# A nanobody against a nematode LYR-domain protein

The target was a Complex 1 LYR protein domain-containing protein from Rhabditina, possibly a single domain of it, and the binder was a 124-residue nanobody. All structures and binding outcomes described here were predicted by computation, and none came from an assay.

Target sequence: MSSAISRANWVTLYKNLQREAAKFPQYNYRAFFQRRIRDYFVKNRSVADPKQLEALYKEGQRNLEVIRRQATINSLYPHQKTAVEATLQH

Starting nanobody: QVQLQESGGGLVQTGGSLRLSCKASGRGFSTIIMAWSRQAPGKQREFVASIFSSSGNTYYSGSVKGRFTVSRDNAKETVYLQMNDLKPEDSAVYYCAALVDLSGGGFFALGDYWGRGTQVTVSS

The two are predicted to dock like this:
Amino acid sequence: MSSAISRANWVTLYKNLQREAAKFPQYNYRAFFQRRIRDYFVKNRSVADPKQLEALYKEGQRNLEVIRRQATINSLYPHQKTAVEATLQH
Amino acid sequence: QVQLQESGGGLVQTGGSLRLSCKASGRGFSTIIMAWSRQAPGKQREFVASIFSSSGNTYYSGSVKGRFTVSRDNAKETVYLQMNDLKPEDSAVYYCAALVDLSGGGFFALGDYWGRGTQVTVSS
């Protein structure tokens, strides 16, 4: 199992959560999740117990997948590499 | 545990109306977003409409062009899709999805749940 979750793992999880939340086309949805994600990390930043940390990390991973799925269903387009499409021209 | 149950599907004539409902049941949750999607045979599932539970703000796909209205019961456990001016291309299985807050005493514990779907068939 996970014996230690690195600081880099936590940073990546935060960034991924925020990136997926930003994909909601609806402003209220984006604002709600971006705030809840930030508050989650702030509120739990002093947790030291390894078992609690593992549970929080797994919860964050589950939240990431839920947000990803729900941003997809609530969007007209699945959110893909628009930069790639933008480099294609006539 | 959360379960979603859609109802209200059926057969209806072109130009007719139906009202779908989706009830979220279980304990230890509150809804954040309730959404309707649909899937016709051989097609990809598509977004239809959604409602943000706290504000009641609603969003619609272009394909339902002001013909459909999503709304929520005051008890906030049931969402409706009023479908007017139905066309054969609206025939599909309609799925309800819920994004819920499962946190209870925790802080940020999301869940998502899907109903089994309800068939809507629009005849000419």

Residues are numbered sequentially along each chain, without an antibody numbering scheme. The starting design lay against a largely helical surface. Its CDR1 and CDR2 residues Ile32, Ile33, Phe52 and Tyr59 covered an aromatic patch formed by target Tyr29, Phe32 and Phe33, while Ser50 hydrogen-bonded to target Tyr29 and Asn74.

In CDR3, Phe107 and Phe108 rested on target Tyr40, and Leu110 reached from target Phe33 to Val66 and Ile67. Binder Asp101 and Asp112 formed salt bridges with target Arg36 and Arg69, respectively. Each candidate was built on and compared with the reference, the best design up to that point, which was initially the starting nanobody.

## Phe107→Tyr and Leu110→Thr

These mutations likely made the nanobody a looser binder than the reference. At CDR3 position 107, tyrosine left target Tyr40 and Lys43 for Leu56. Thr110 kept the backbone hydrogen bond to target Asn63 and added bonds to Arg36 and Arg62, but gave up leucine's packing on Phe33, Val66 and Ile67. The new polar contacts apparently did not repay the lost hydrophobic ones, and the starting design stayed the reference.

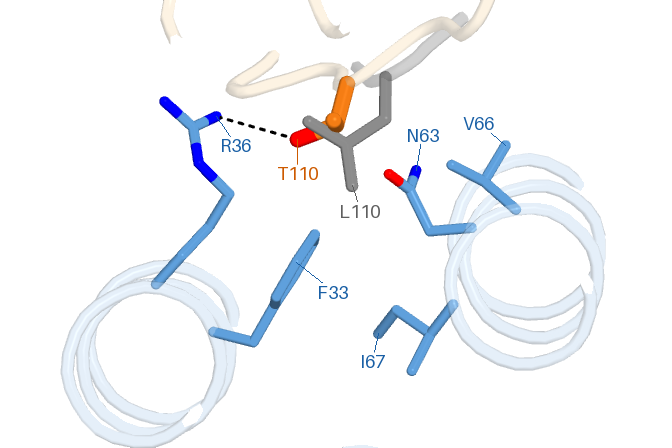
Leu110→Thr beside target Phe33, Arg36, Asn63, Val66 and Ile67, with the old side chain gray, the new one orange and the target's residues blue. Only one of the repeated predictions is pictured each time, with dashes for its possible hydrogen bonds; a bond that most other predictions lack is treated as absent in the text.

## Phe108→Leu and Leu110→Arg

For predicted binding, this pair was very harmful, and it was dropped. Binder Phe108 had lain against target Arg36, Ile37, Tyr40 and Asn63. The candidate could not be placed reliably, so its contacts were unknown. Plausibly, leucine filled less of the ring's space, while arginine brought charge into the nonpolar site of Leu110.

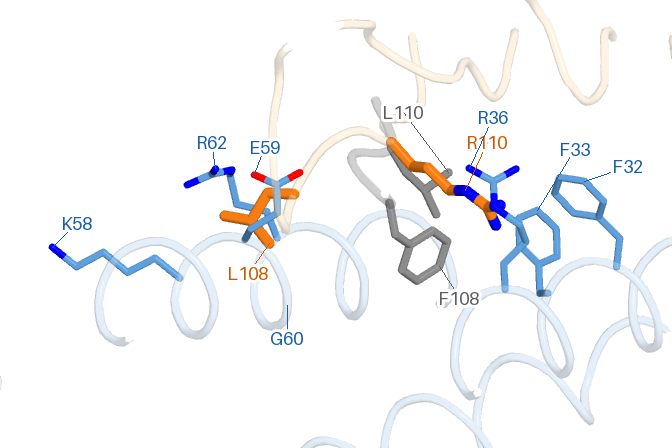
Phe108→Leu and Leu110→Arg overlaid on the reference pose, near target Phe32, Phe33, Arg36 and Glu59.

## Phe108→Tyr and Leu110→His

Against the reference, this variant lost heavily on predicted affinity and was set aside. No dependable binding geometry emerged. Both CDR3 replacements offered rings, but they added polar atoms where the old side chains had met target Ile37, Val66 and Ile67. Burying such atoms without hydrogen-bond partners may have been the cost.

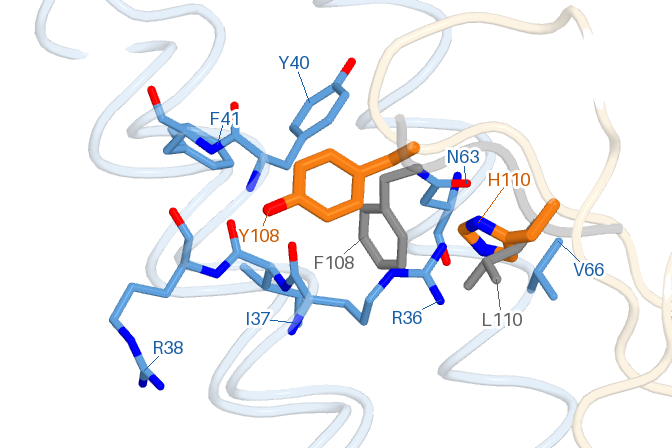
Phe108→Tyr and Leu110→His overlaid on the reference pose, near target Arg36, Ile37, Tyr40, Asn63 and Val66.

## Ser50→Ala and Asp112→Arg

This variant performed far worse than the reference in the predictions and was not kept. Its position on the target was uncertain. Alanine lacked the hydroxyl with which CDR2 Ser50 could bond to target Tyr29 and Asn74. In CDR3, arginine replaced the salt-bridge partner of target Arg69 with a like charge, so either mutation could have been responsible.

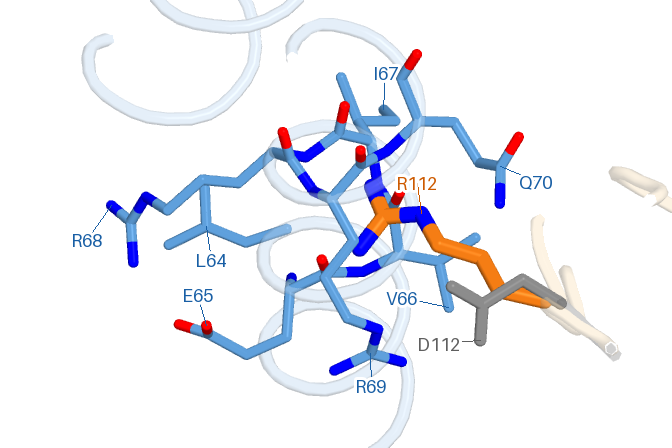
Asp112→Arg overlaid on the reference pose, near target Val66, Arg69 and Gln70.

## Asp101→Glu and Ala109→Thr

The affinity of this variant probably rose above that of the reference. Glu101 preserved the CDR3 salt bridge to target Arg36 with a longer side chain. Where Ala109 had simply touched target Glu59, threonine hydrogen-bonded to it, and binder Ile32 gained contact with target Phe33. Keeping a charge pair while adding a polar partner plausibly helped, although the two effects could not be separated. This candidate became the reference.

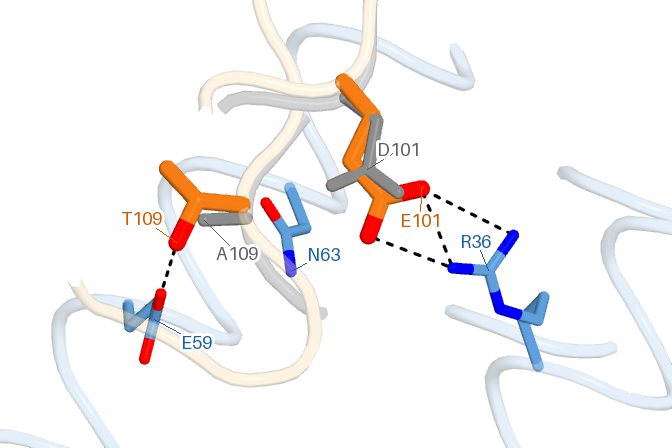
Asp101→Glu and Ala109→Thr with target Arg36, Glu59 and Asn63.

## Leu99→Arg and Phe107→Val

These CDR3 mutations likely made a much looser binder than the new reference, and neither was retained. Leu99 had contacted target Phe33 and Gln70, and Phe107 had covered Asp39, Tyr40 and Lys43. The prediction settled on no clear complex. A charge beside target Phe33 and the loss of a broad ring at Tyr40 were both possible causes.

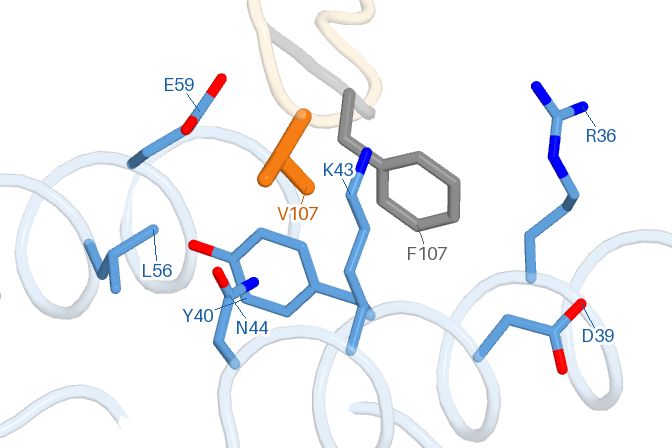
Phe107→Val overlaid on the reference pose, near target Asp39, Tyr40 and Lys43.

## Leu99→His and Phe107→Trp

For modelled binding, this combination was strongly detrimental and was discarded. It too lacked a trustworthy placement. Histidine was more polar than the leucine beside target Phe33, and tryptophan was bulkier than the phenylalanine on Tyr40. Together with the tyrosine and valine candidates, this hinted that position 107 needed a particular shape, though it was never mutated alone.

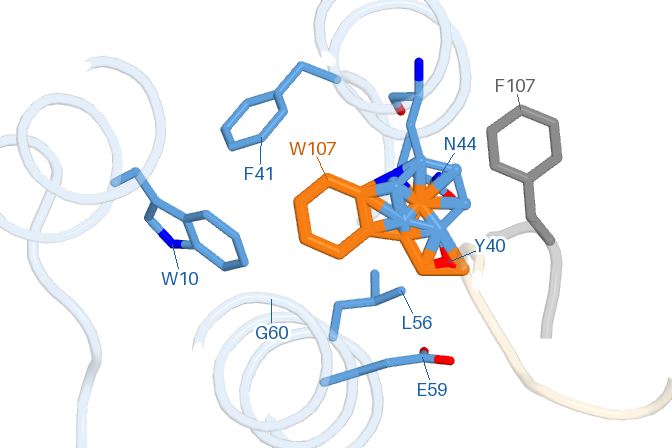
Phe107→Trp among target Trp10, Tyr40, Phe41 and Leu56.

## Phe52→Trp and Asp112→Trp

On computed affinity, this variant lost to the reference by a wide margin and went no further. Its contacts could not be assigned with confidence. A larger ring at CDR2 position 52 may have fitted poorly against target Tyr29 and Phe32. Tryptophan at 112 also removed the negative charge that had paired with target Arg69.

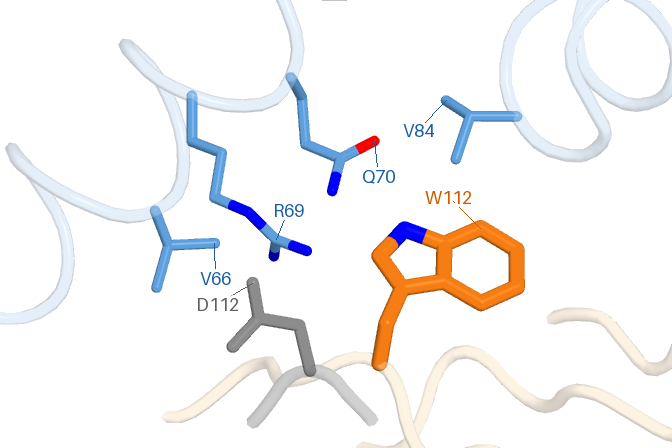
Asp112→Trp near target Val66, Arg69 and Gln70.

## Ile51→Val and Tyr59→Arg

This CDR2 variant was predicted to perform worse than the reference, which remained in place. Position 51 only grazed target Tyr29 with either side chain. Arg59 still met target Gln26, but lost tyrosine's packing on Tyr29 and its hydrogen bond to Asn28. Those losses seemed the likelier explanation, and a new contact between binder Phe108 and target Phe33 apparently did not offset them.

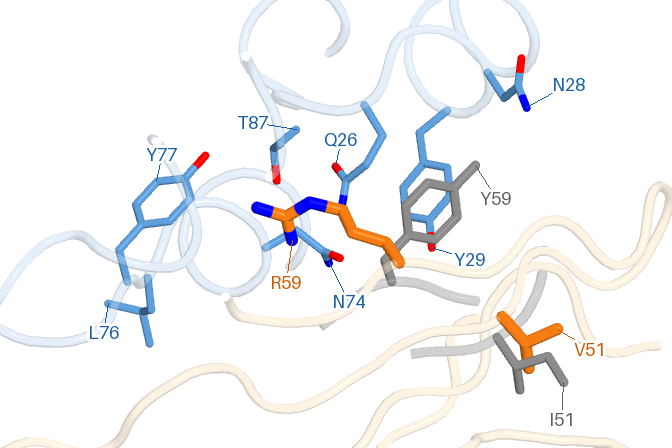
Ile51→Val and Tyr59→Arg near target Gln26, Asn28 and Tyr29.

## Leu99→Val and Asp112→Val

This variant's affinity probably sank far below that of the reference, and it was rejected. No well-defined pose was obtained. Valine kept position 99 hydrophobic but shortened its reach toward target Phe33. At 112 it could supply neither the salt bridge to target Arg69 nor a side-chain hydrogen bond to Gln70, which may have mattered more than any added nonpolar surface.

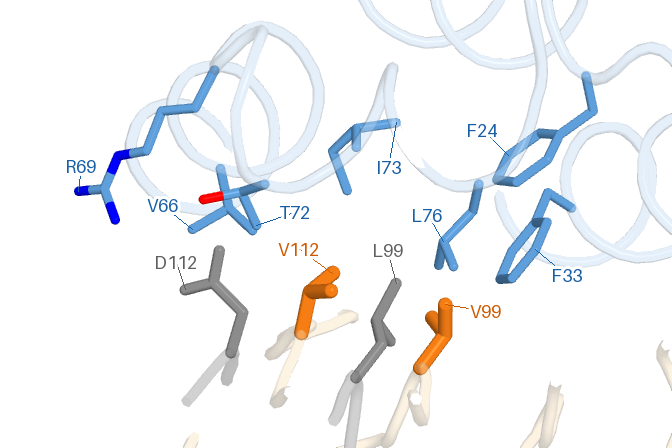
Leu99→Val and Asp112→Val near target Phe33, Val66, Arg69 and Ile73.

## Met34→Asp and Ser53→Ala

These mutations likely made the nanobody a much tighter binder than the reference. Neither CDR1 position 34 nor CDR2 position 53 touched the target consistently, before or after. The gains appeared elsewhere: framework Phe47 and Ser61 now rested on target Tyr77, and binder Leu99 reached target Val66.

A shift in loop shape or binding angle was possible, but the contacts did not reveal how the mutations acted. Position 34 usually points into a nanobody's core, so an aspartate there also warranted caution about folding. The candidate became the reference, carrying Glu101 and Thr109 with it.

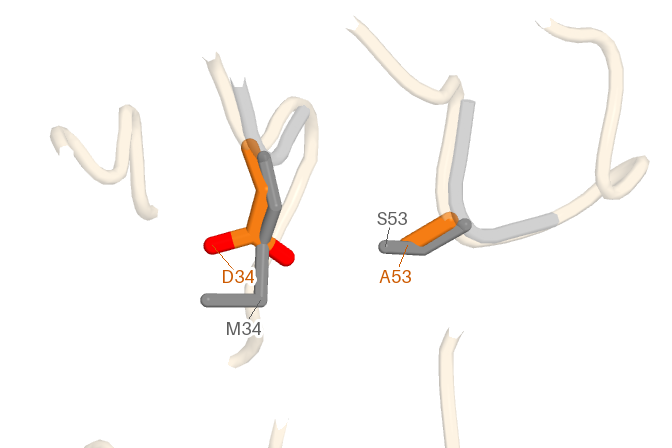
Met34→Asp and Ser53→Ala, with no target residue close enough to be drawn.

## Ile33→Gly and Leu110→Val

For predicted binding to the target, these mutations were highly damaging and were not adopted. CDR1 Ile33 had packed against target Tyr29 and Phe33, whereas glycine only brushed Tyr29. Val110 kept most of leucine's contacts but fell short of target Ile67. Binder Ser50 and Tyr59 also lost their hold on target Tyr29, suggesting that the smaller side chains had loosened the surrounding interface.

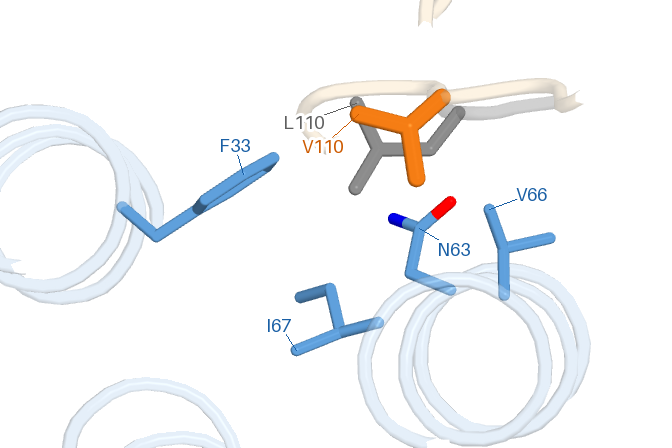
Leu110→Val with target Phe33, Asn63, Val66 and Ile67.

## Ser50→Asn and Ile51→Tyr

Against the reference, this CDR2 variant lost badly on modelled affinity and was left behind. Asn50 kept the hydrogen bonds to target Tyr29 and Asn74, while Tyr51, like isoleucine, scarcely touched Tyr29. Binder Ile33 gained contact with target Phe24, and the Phe52 backbone bonded to Tyr29.

However, binder Phe47 and Ser61 came away from target Tyr77, and Tyr59 lost its bond to target Asn28. The added bulk may have reseated the nanobody, trading local gains for more distant losses.

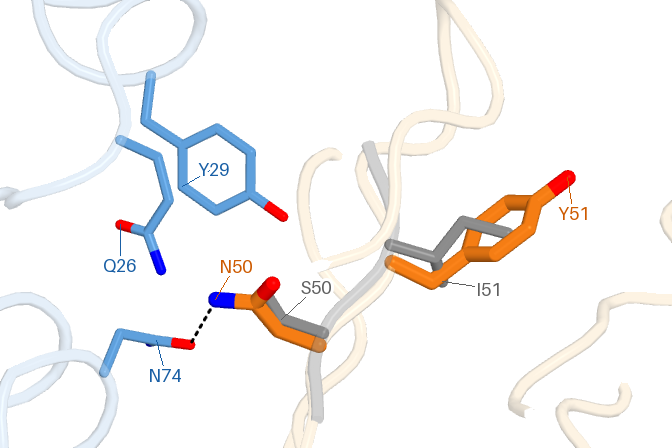
Ser50→Asn and Ile51→Tyr near target Gln26, Tyr29 and Asn74.

## Leu110→Asn and Asp112→Ala

In the predictions, this variant performed much worse than the reference and was abandoned. It had no reliable orientation on the target. Asparagine put a polar amide where leucine had met target Phe33, Val66 and Ile67, and alanine removed the carboxylate facing Arg69. CDR3 had probably lost hydrophobic and electrostatic support together.

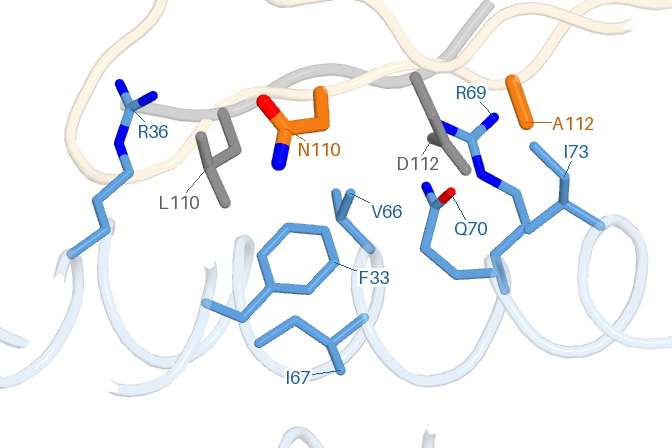
Leu110→Asn and Asp112→Ala near target Phe33, Val66, Ile67, Arg69 and Gln70.

## Ile33→Val and Leu110→Gly

The expected affinity of this variant fell far below that of the reference, which was retained. The bound arrangement was unresolved. Both original side chains had contacted target Phe33, so shortening one and removing the other likely left that ring poorly covered. Glycine may also have made CDR3 more flexible.

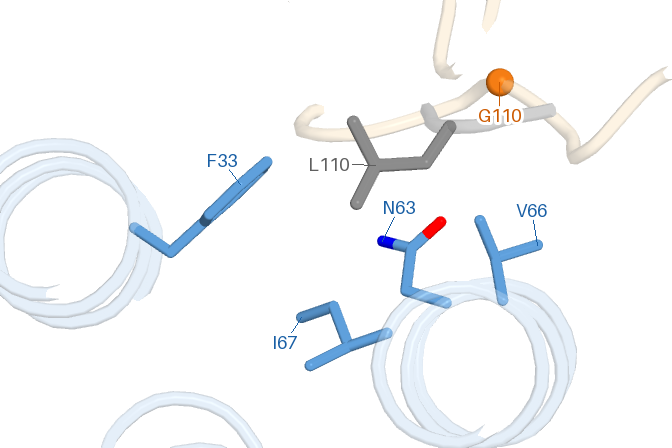
Leu110→Gly overlaid on the reference pose, near target Phe33, Asn63, Val66 and Ile67.

## Ile33→Met and Phe52→Val

These mutations likely loosened binding greatly relative to the reference, and were not carried forward. Met33 kept target Tyr29 but exchanged Phe33 for Phe32. Val52 touched only target Asn28, where phenylalanine had covered Tyr29 and Phe32. Binder Ile32, Tyr59 and Ser61 also lost contact with target Phe33, Tyr29 and Tyr77, respectively. The aromatic patch seemed to require a specific fit as well as hydrophobic partners.

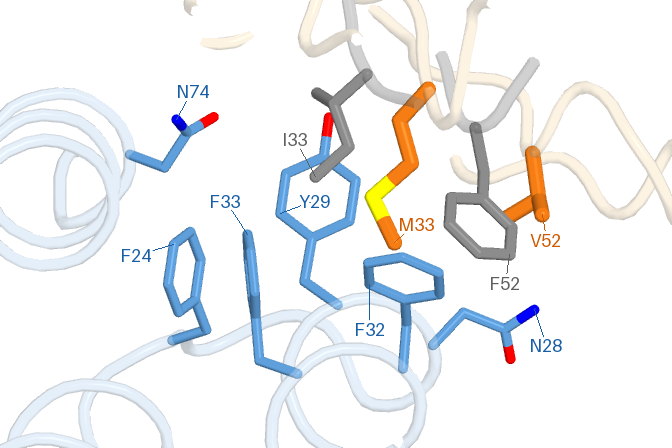
Ile33→Met and Phe52→Val near target Asn28, Tyr29, Phe32 and Phe33.

## Leu99→Pro and Asp112→Glu

For computed binding, this pair was severely harmful and was dropped. No convincing complex was found. Proline removed the leucine that had contacted target Phe33, Val66 and Gln70, and may have distorted the base of CDR3. Glutamate kept the charge at 112 but might have overreached target Arg69 and Gln70; its own effect remained unknown.

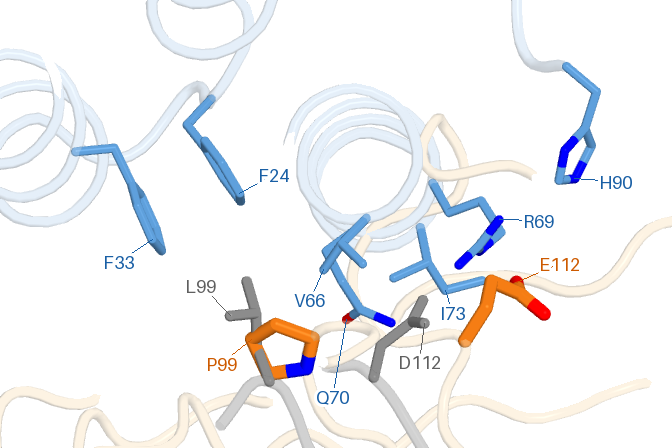
Leu99→Pro and Asp112→Glu overlaid on the reference pose, near target Phe33, Val66, Arg69 and Gln70.

## Phe52→Val and Tyr59→Val

This CDR2 variant lost decisively to the reference on predicted affinity and was not kept. Val52 retained target Tyr29 but lost Phe32. Val59 touched target Gln26 and His79, giving up Tyr29 and the hydrogen bond to Asn28. Binder Ile33, Phe47 and Ser50 also lost packing on target Phe33, Asn74 and Tyr29, respectively. The small branched side chains apparently could not replace the rings.

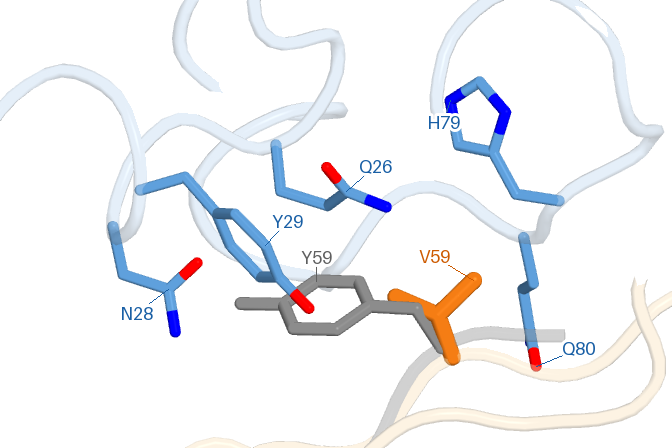
Tyr59→Val near target Gln26, Asn28, Tyr29 and His79.

## The final design

The best design combined Met34→Asp, Ser53→Ala, Asp101→Glu and Ala109→Thr. It was predicted to bind far better than the starting nanobody, with a confidently modelled interface.

Final nanobody: QVQLQESGGGLVQTGGSLRLSCKASGRGFSTIIDAWSRQAPGKQREFVASIFASSGNTYYSGSVKGRFTVSRDNAKETVYLQMNDLKPEDSAVYYCAALVELSGGGFFTLGDYWGRGTQVTVSS

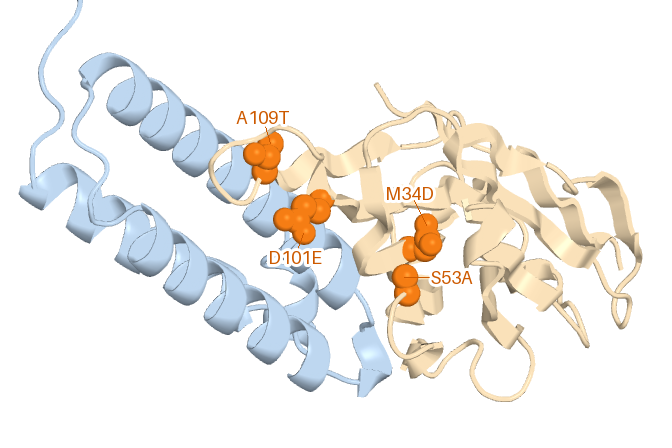
The final complex, with the target pale blue, the binder pale orange and the side chains that differ from the start shown as orange spheres.

## What the target asked of a binder

Because mutations came in pairs, individual preferences remained inferences. At target Tyr29, Phe32 and Phe33, the predictions favored closely fitted nonpolar and aromatic side chains: binder Ile32, Ile33, Phe52 and Tyr59, with a small polar Ser50 bonding to target Tyr29 and Asn74. In CDR3 they favored leucines at 99 and 110 against target Phe33 and Val66, and phenylalanines at 107 and 108 against Tyr40.

Around this hydrophobic center, the favored design presented Glu101 to target Arg36 and Asp112 to Arg69 and Gln70. Framework Phe47 and Ser61 met target Tyr77, and Trp114 met Ile73. Thr109 was carried along, though its bond to target Glu59 was not evident in the final model. Asp34 and Ala53 were favored as a pair, without direct contact.

The predictions disfavored candidates that shrank or enlarged the central side chains, put polar or charged groups at 99 or 110, or replaced Asp112. New hydrogen bonds were not enough when established packing was lost.